Designing a minibinder against NuoE

NuoE is a subunit of NADH-quinone oxidoreductase, the respiratory enzyme also known as complex I. The site considered here is a largely nonpolar surface formed by helices and adjoining loops, and the binder is a helical protein of 75 residues. All structures and effects on binding described here are computed, and none has been tested by experiment.

Target sequence: MADGCRCQAQDQVDFSAVDRIIAEHGAGAGSLIPVLQLTQEAYGYLPAAVIERIAASLAVPATTVYGVATFYAQFRLRPMGKHTIRACHGTACHVAGADKITEAFERELGIKEGETTPDRMFTLESVACLGCCSLAPVAMIGEETYGRLSGDKVAAILRDIRKAESNNGK

Starting binder sequence: GPFDQQIDYLQMLTNDELYDFIVNEGQRILERARKRGISLEEMREFVDRMIALAEKRGNERAVAAAKELKEYLNQ

In silico complex, binder last:
């Protein structure tokens, strides 16, 4: 018995949440942005099948929905990574070298800002301020705050998280 | 242009919805465009197209809001 087969993702899409959101906010084109926002909160991202449902329900061409969604960096068309990295780019962190820290994350993860690693382990985001200016440069990973970052610390932090996930991924 | 699909979306909105979009989302769109490296000239064109759309509809509130957004952009 060989069970290595992976199921096709679109056979099991649950539309109940998006249908409720549309019913509550109205089915006009003017509801598009709030519907996309609430849908992302409900699903964690914007699945292609759900976007097609939104387009049909609001009578907005799917190409227009994609164009609006991809223009706003806050919308994710891919599943979120298990660990969300929020790199601070506030004024204090900028002075302290936040650009170099973001570049270190990008290099170590092999992704650009706003993207999720292919294994869905990490998502990298930039944020304006985390409120921890005395610790600049700062990033949050999940609920943990990491301050006074350097390229070496970024690499070490990511290695430790990957190691812990390998042990827990039993 | 970089704003073509945004303009397509705005053309689908009612007069009240267009006004609400400009007031609530206008600055955010311009700031995201700036972060993406979209030129000031392209952003001005976008706001001018918003003004033209609102004027074509006789949407006086949206015209006023889009002109305020243009002033914000020129700062």
């Amino acid at each position: 018995m060989a069970d290595g087969c992976r199921c096709q993702a679109q056979d099991q899409v649950d539309f109940s949440a998006v249908d409720r959101i549309i019913a509550e906010h109205g089915a006009g084109a003017g509801s598009l942005i709030p519907v996309l926002q609430l849908t992302q909160e409900a699903y964690g991202y914007l699945p292609a099948a759900v976007i097609e449902r939104i387009a049909a329900s609001l009578a907005v061409p799917a190409t227009t929905v994609y164009g609006v969604a991809t223009f706003y960096a806050q919308f994710r068309l891919r599943p979120m990574g298990k660990h969300t990295i929020r790199a601070c780019h506030g004024t204090a962190c900028h002075v302290a070298g936040a650009d170099k820290i973001t570049e270190a994350f990008e290099r170590e993860l092999g992704i650009k800002e706003g993207e999720t690693t292919p294994d869905r382990m990490f998502t990298l985001e930039s944020v304006a301020c985390l409120g921890c200016c005395s610790l600049a440069p700062v990033a949050m990973i999940g609920e943990e705050t990491y301050g006074r970052l350097s390229g070496d610390k970024v690499a070490a932090i990511l290695r430790d998280i990957r190691k812990a996930e390998s042990n827990n991924g039993k | 242009g970089p704003f073509d699909q945004q303009i397509d979306y705005l053309q689908m909105l009612t007069n009240d919805e267009l006004y609400d979009f400009i007031v609530n989302e206008g600055q955010r769109i311009l700031e995201r465009a700036r972060k993406r490296g979209i030129s000031l000239e392209e952003m001005r064109e976008f706001v001018d197209r918003m003004i033209a759309l609102a004027e074509k509809r006789g949407n006086e509130r949206a015209v006023a809001a889009a002109k305020e957004l243009k002033e914000y952009l020129n700062q």

In the starting model, the binder's first helix and the loops around it lie against target A29, L32, V60, P61, G67, V68 and F71. Its second helix runs past target G30, I33, F71 and Y72. Each variant is made from the current lead, initially the starting design, and compared with it. Changes always refer to binder residues.

The first variant, E17D/F21M/E25D, alters the second helix, where E17 rests on target G30, F21 packs against target I33, and E25 only grazes target I33 and Y72. It scores below the current lead. The model cannot place it reliably on the target, so its contacts are unknown. Trading a rigid ring for flexible methionine may loosen the packing on I33, but either shortened acid could also contribute.

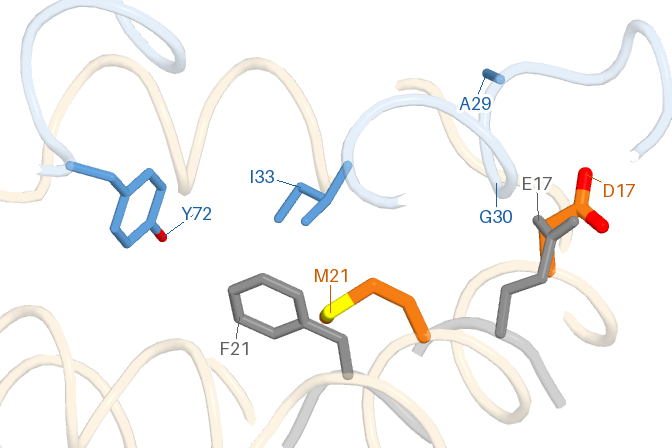
E17D and F21M near target A29, G30, I33 and Y72, with old side chains in gray, new ones in orange and target residues in blue. The close-ups each come from a single predicted structure, whose polar contacts are dashed; the discussion ignores those that don't recur across predictions.

In F3W/Y9F/L13R, the residues replaced are F3, a loop residue on target F71; Y9, in the first helix; and L13, in the loop between the helices, on target A29. Y9 packs against target A29, L32 and V68 and hydrogen-bonds to the A29 backbone. The combination is predicted to be damaging and yields no dependable pose. Phenylalanine lacks the hydroxyl for that bond, arginine brings charge to a nonpolar contact, and tryptophan needs more room, so there are several possible causes.

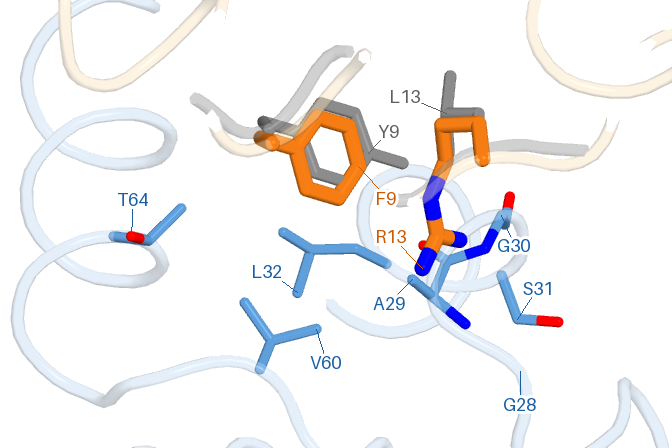
Y9F and L13R laid onto the lead's pose, near target A29, G30, L32, V60 and T64.

L13M/F21Y/E25S replaces the leucine on target A29, the ring on target I33 and the glutamate at the edge of target I33 and Y72. This variant scores below the lead, with an uncertain placement. The added hydroxyl at position 21 may sit poorly against isoleucine, and serine is probably too short to reach Y72, though the changes cannot be judged separately.

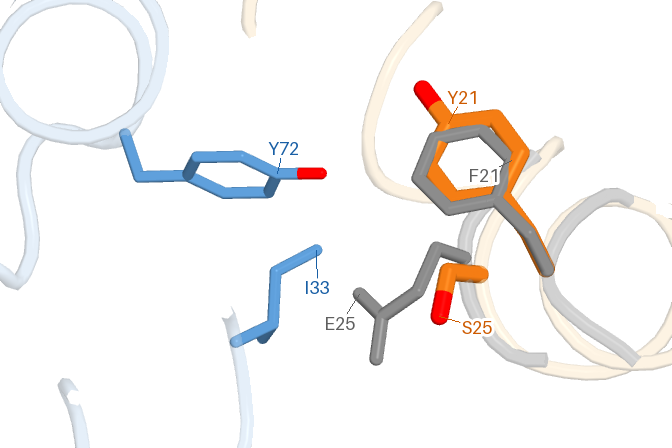
F21Y and E25S laid onto the lead's pose, beside target I33 and Y72.

E17Q, on its own, removes the charge from the side chain resting on target G30 while keeping its length. The change is predicted to be tolerated, scoring about level with the lead, and is not carried forward. No reliable pose emerges, but the result suggests that the charge matters little here, as might be expected opposite a glycine.

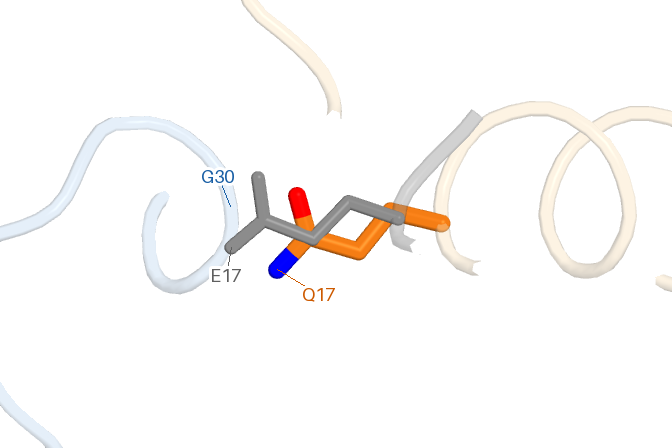
E17Q next to target G30.

E17Y/F21Y/E25N puts tyrosines at the contacts with target G30 and I33, and a shorter, neutral amide where E25 brushes target I33 and Y72. The result falls below the lead, and the binding geometry is unresolved. A large ring may be hard to fit against G30, although positions 21 and 25 could equally be responsible.

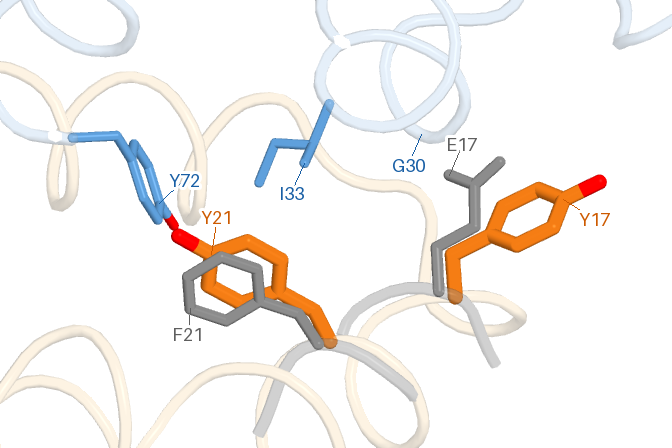
E17Y and F21Y laid onto the lead's pose, near target G30, I33 and Y72.

L13M/E25I leaves F21 in place, changing the loop contact with target A29 and the light contact with target I33 and Y72. The pair is predicted to be damaging. With no trustworthy pose, there is no sign that isoleucine gains useful packing. It cannot hydrogen-bond through its side chain as glutamate can, and methionine may fit A29 less well than leucine.

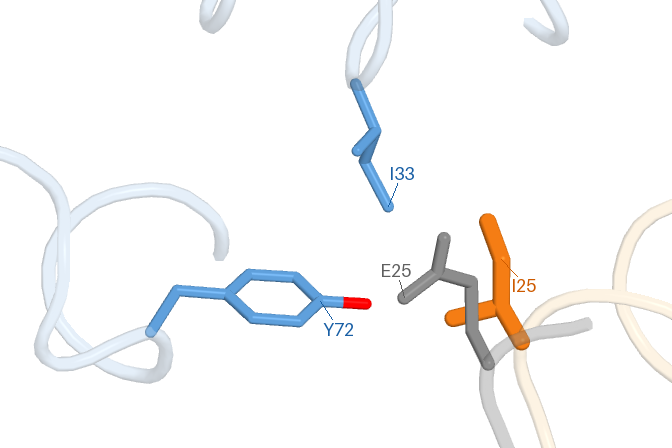
E25I beside target I33 and Y72.

L13V/E25D shortens the same two side chains, the leucine on target A29 and the glutamate near target I33 and Y72, by one carbon each. It scores below the lead and cannot be positioned with confidence. Since each residue keeps its chemical character, reach or shape probably matters at one or both positions.

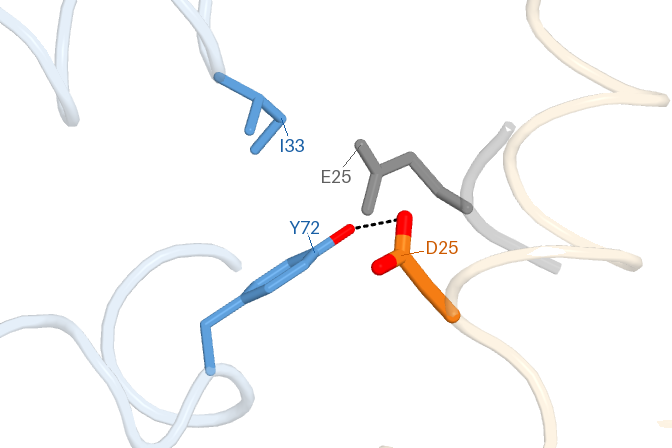
E25D beside target I33 and Y72.

M12I/E25G changes the first-helix methionine that packs on target V60 and P61, and removes the side chain skimming target I33 and Y72. This is predicted to be damaging, and the pose is again unsettled. Isoleucine has less reach than methionine, and glycine tends to destabilize helices. Every variant so far that replaces E25 scores lower, which points to a role for the glutamate, but each also carries another change.

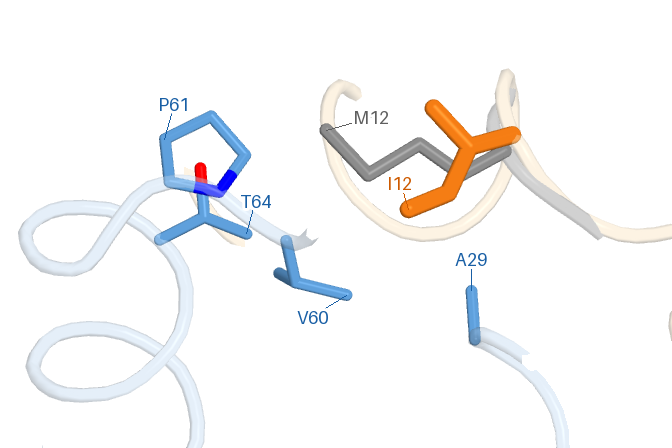
M12I laid onto the lead's pose, near target A29, V60, P61 and T64.

E17D/R32Q shortens the acid on target G30 and replaces a second-helix arginine that makes only glancing contact with target F71, Y72, A73 and Q74. The variant scores above the starting design and becomes the current lead. D17 still rests on G30, while Q32 packs against F71 and Y72 and hydrogen-bonds to the A73 backbone. The shorter amide seems to fit where arginine does not settle. The new contacts make R32Q the likelier source of the gain, though neither change is tested alone.

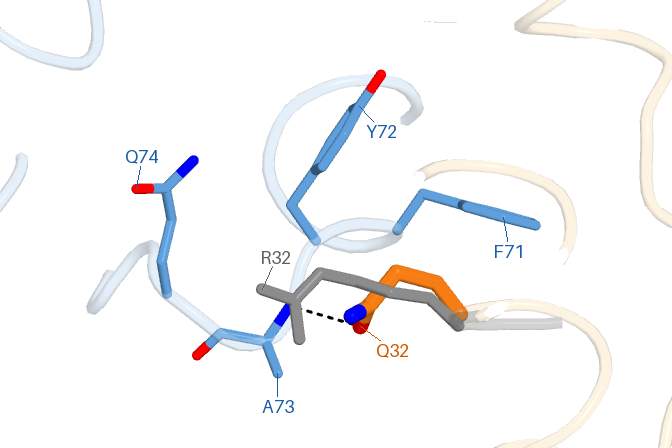
R32Q among target F71, Y72, A73 and Q74.

Y9V/I29K/Q32M replaces the tyrosine that bonds to target A29 and packs on target A29, L32 and V68, along with I29 on target F71 and the glutamine just introduced at target F71, Y72 and A73. It scores far below the lead, with no credible pose. Valine and methionine cannot make the two side-chain hydrogen bonds to the target backbone, and lysine puts a charge at a hydrophobic contact. Any of these could contribute.

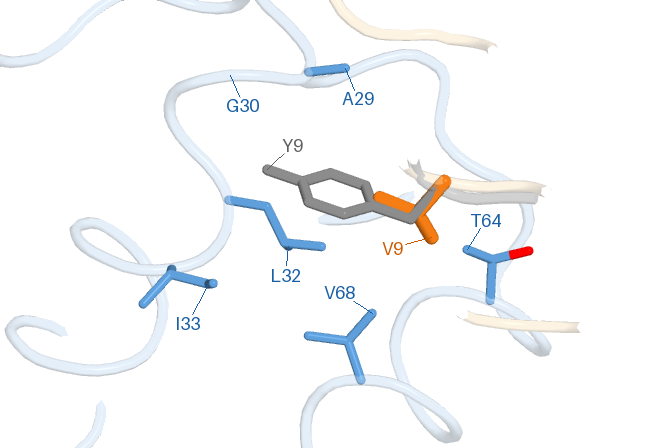
Y9V laid onto the lead's pose, near target A29, L32, T64 and V68.

Y9I changes only the tyrosine, with its hydrogen bond to target A29 and its packing on target A29, L32 and V68. It is predicted to be severely damaging, and the model finds no consistent placement. Hydrophobicity alone is evidently not enough here. The position probably needs the ring's reach, the hydroxyl or both, which also fits the lower scores of the variants carrying valine or phenylalanine.

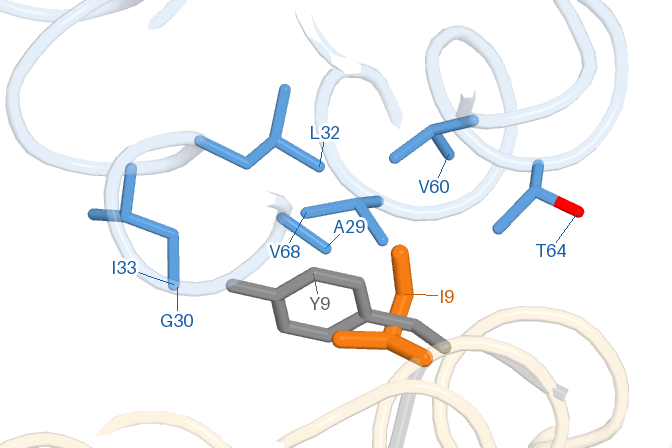
Y9I laid onto the lead's pose, near target A29, L32, I33 and V68.

R28K swaps one positive side chain for another in the second helix, where the lead's arginine packs on target Y72 and hydrogen-bonds to target Q74. The variant scores about the same as the lead, which stays in place. K28 makes no persistent contact with the target, so the arginine's interactions appear to add little, perhaps because they are exposed to water.

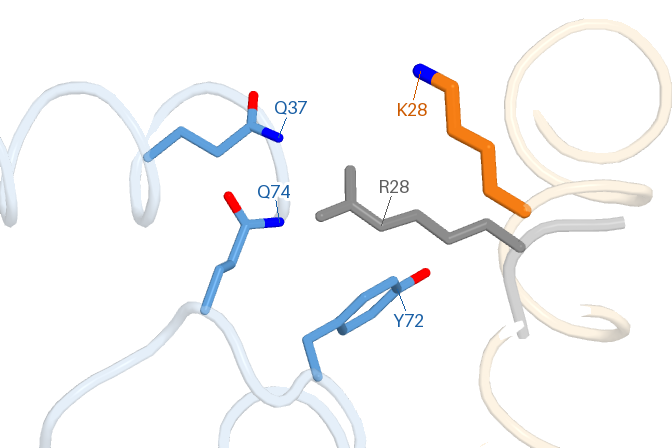
R28K near target Q37, Y72 and Q74.

Q6I replaces a first-helix glutamine that, in the current lead, packs on target F71 and hydrogen-bonds to the backbone of target G67. The change is predicted to be strongly advantageous, and this variant becomes the lead. I6 gives up the hydrogen bond, keeps the F71 contact and adds packing on target V68. Burying a polar amide costs favorable interactions with water, and a branched hydrocarbon probably suits this nonpolar patch well enough to outweigh the lost bond.

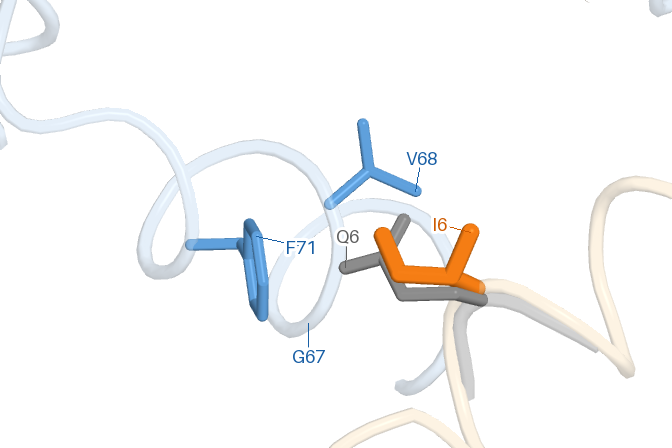
Q6I beside target G67, V68 and F71.

Q5S/L10A/I29V makes three side chains smaller. In the first helix, Q5 rests on target G67 and L10 has no lasting target contact, while I29 in the second helix packs on target F71 and Y72. The variant scores above the lead and replaces it. S5 stays on G67, A10 remains out of contact, and V29 keeps only F71. Binder I38 also loses its contact with F71. These contacts do not explain the gain, and no single change can be credited.

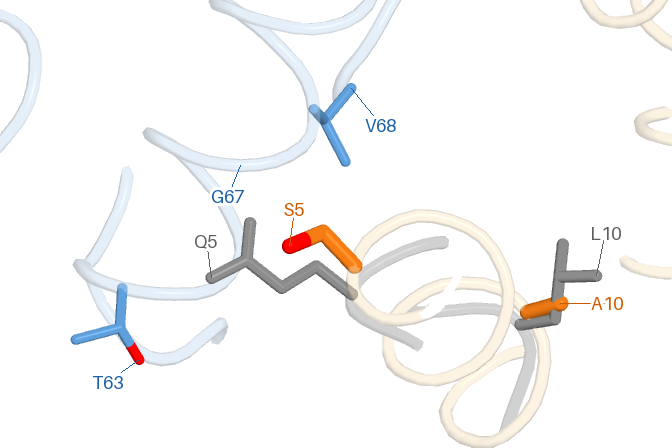
Q5S and L10A, with target T63, G67 and V68.

L13W puts a large double ring in place of the loop leucine that packs on target A29. It scores far below the lead and has no reliable pose. Tryptophan may simply be too bulky here. Together with the lower-scoring variants carrying arginine, methionine or valine, this suggests a preference for leucine's size and shape, although only tryptophan is tested alone.

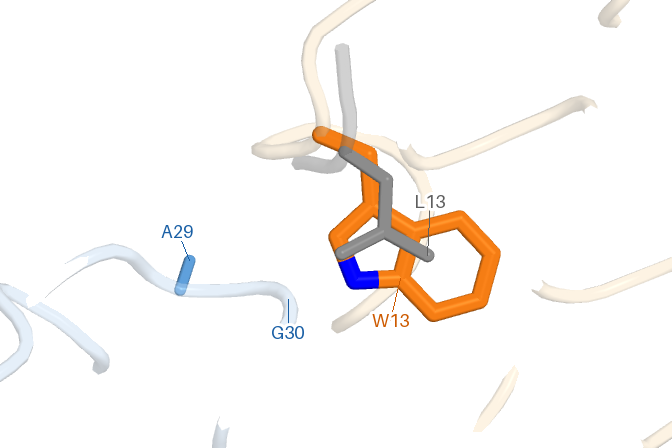
L13W next to target A29 and G30.

R28V/R36K replaces two second-helix arginines, R28 on target Y72 and R36 on target F71. The pair is predicted to be tolerated, with no clear gain, and is not carried forward. V28 still packs on Y72 and K36 on F71. Contact with these rings apparently does not require arginine.

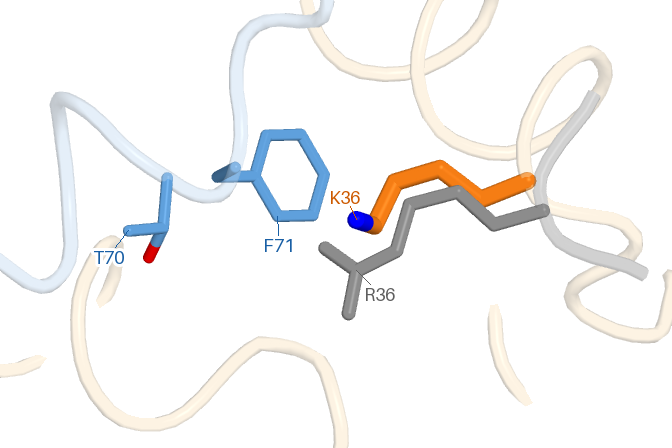
R36K beside target T70 and F71.

The best design overall carries Q5S/Q6I/L10A/E17D/I29V/R32Q. It scores far above the starting design, and its interface is predicted with confidence. In this model, the unchanged E25 packs on target I33 and hydrogen-bonds to target Y72, a possible reason why the variants lacking it score lower.

Final binder sequence: GPFDSIIDYAQMLTNDDLYDFIVNEGQRVLEQARKRGISLEEMREFVDRMIALAEKRGNERAVAAAKELKEYLNQ

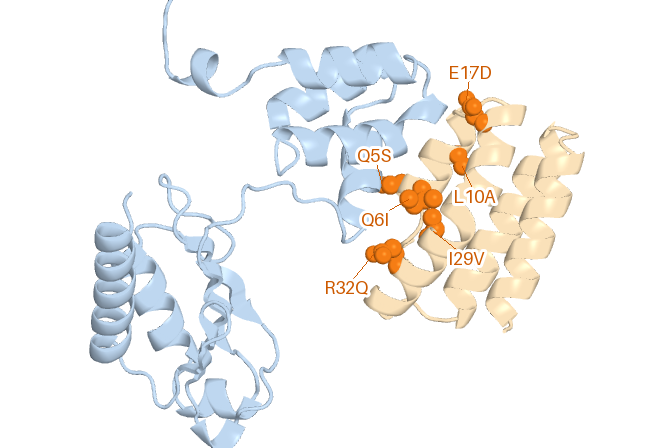
The final complex, with the target in pale blue, the binder in pale orange and side chains that differ from the start as orange spheres.

The predictions favor a binder that covers this nonpolar surface with closely fitting side chains and adds a few hydrogen bonds. The clearest preferences, each backed by a single change, are isoleucine at binder position 6 against target V68 and F71, tyrosine at 9 reaching target L32, V68 and the A29 backbone, and leucine at 13 on target A29. Target F71 is also surrounded by binder F3, V29, Q32 and R36. Combined changes give weaker support for glutamine at 32 bonding to the target A73 backbone, methionine at 12 on target V60 and P61, phenylalanine at 21 on target I33, and glutamate at 25 beside target Y72.

Positions 28 and 36 appear more permissive, position 17 accepts glutamine as well as an acid, and smaller residues at 5, 10 and 29 are favored as a set. The predictions argue most strongly against a short aliphatic residue at 9, a bulky ring at 13, and keeping the polar glutamine at 6 for the sake of its hydrogen bond.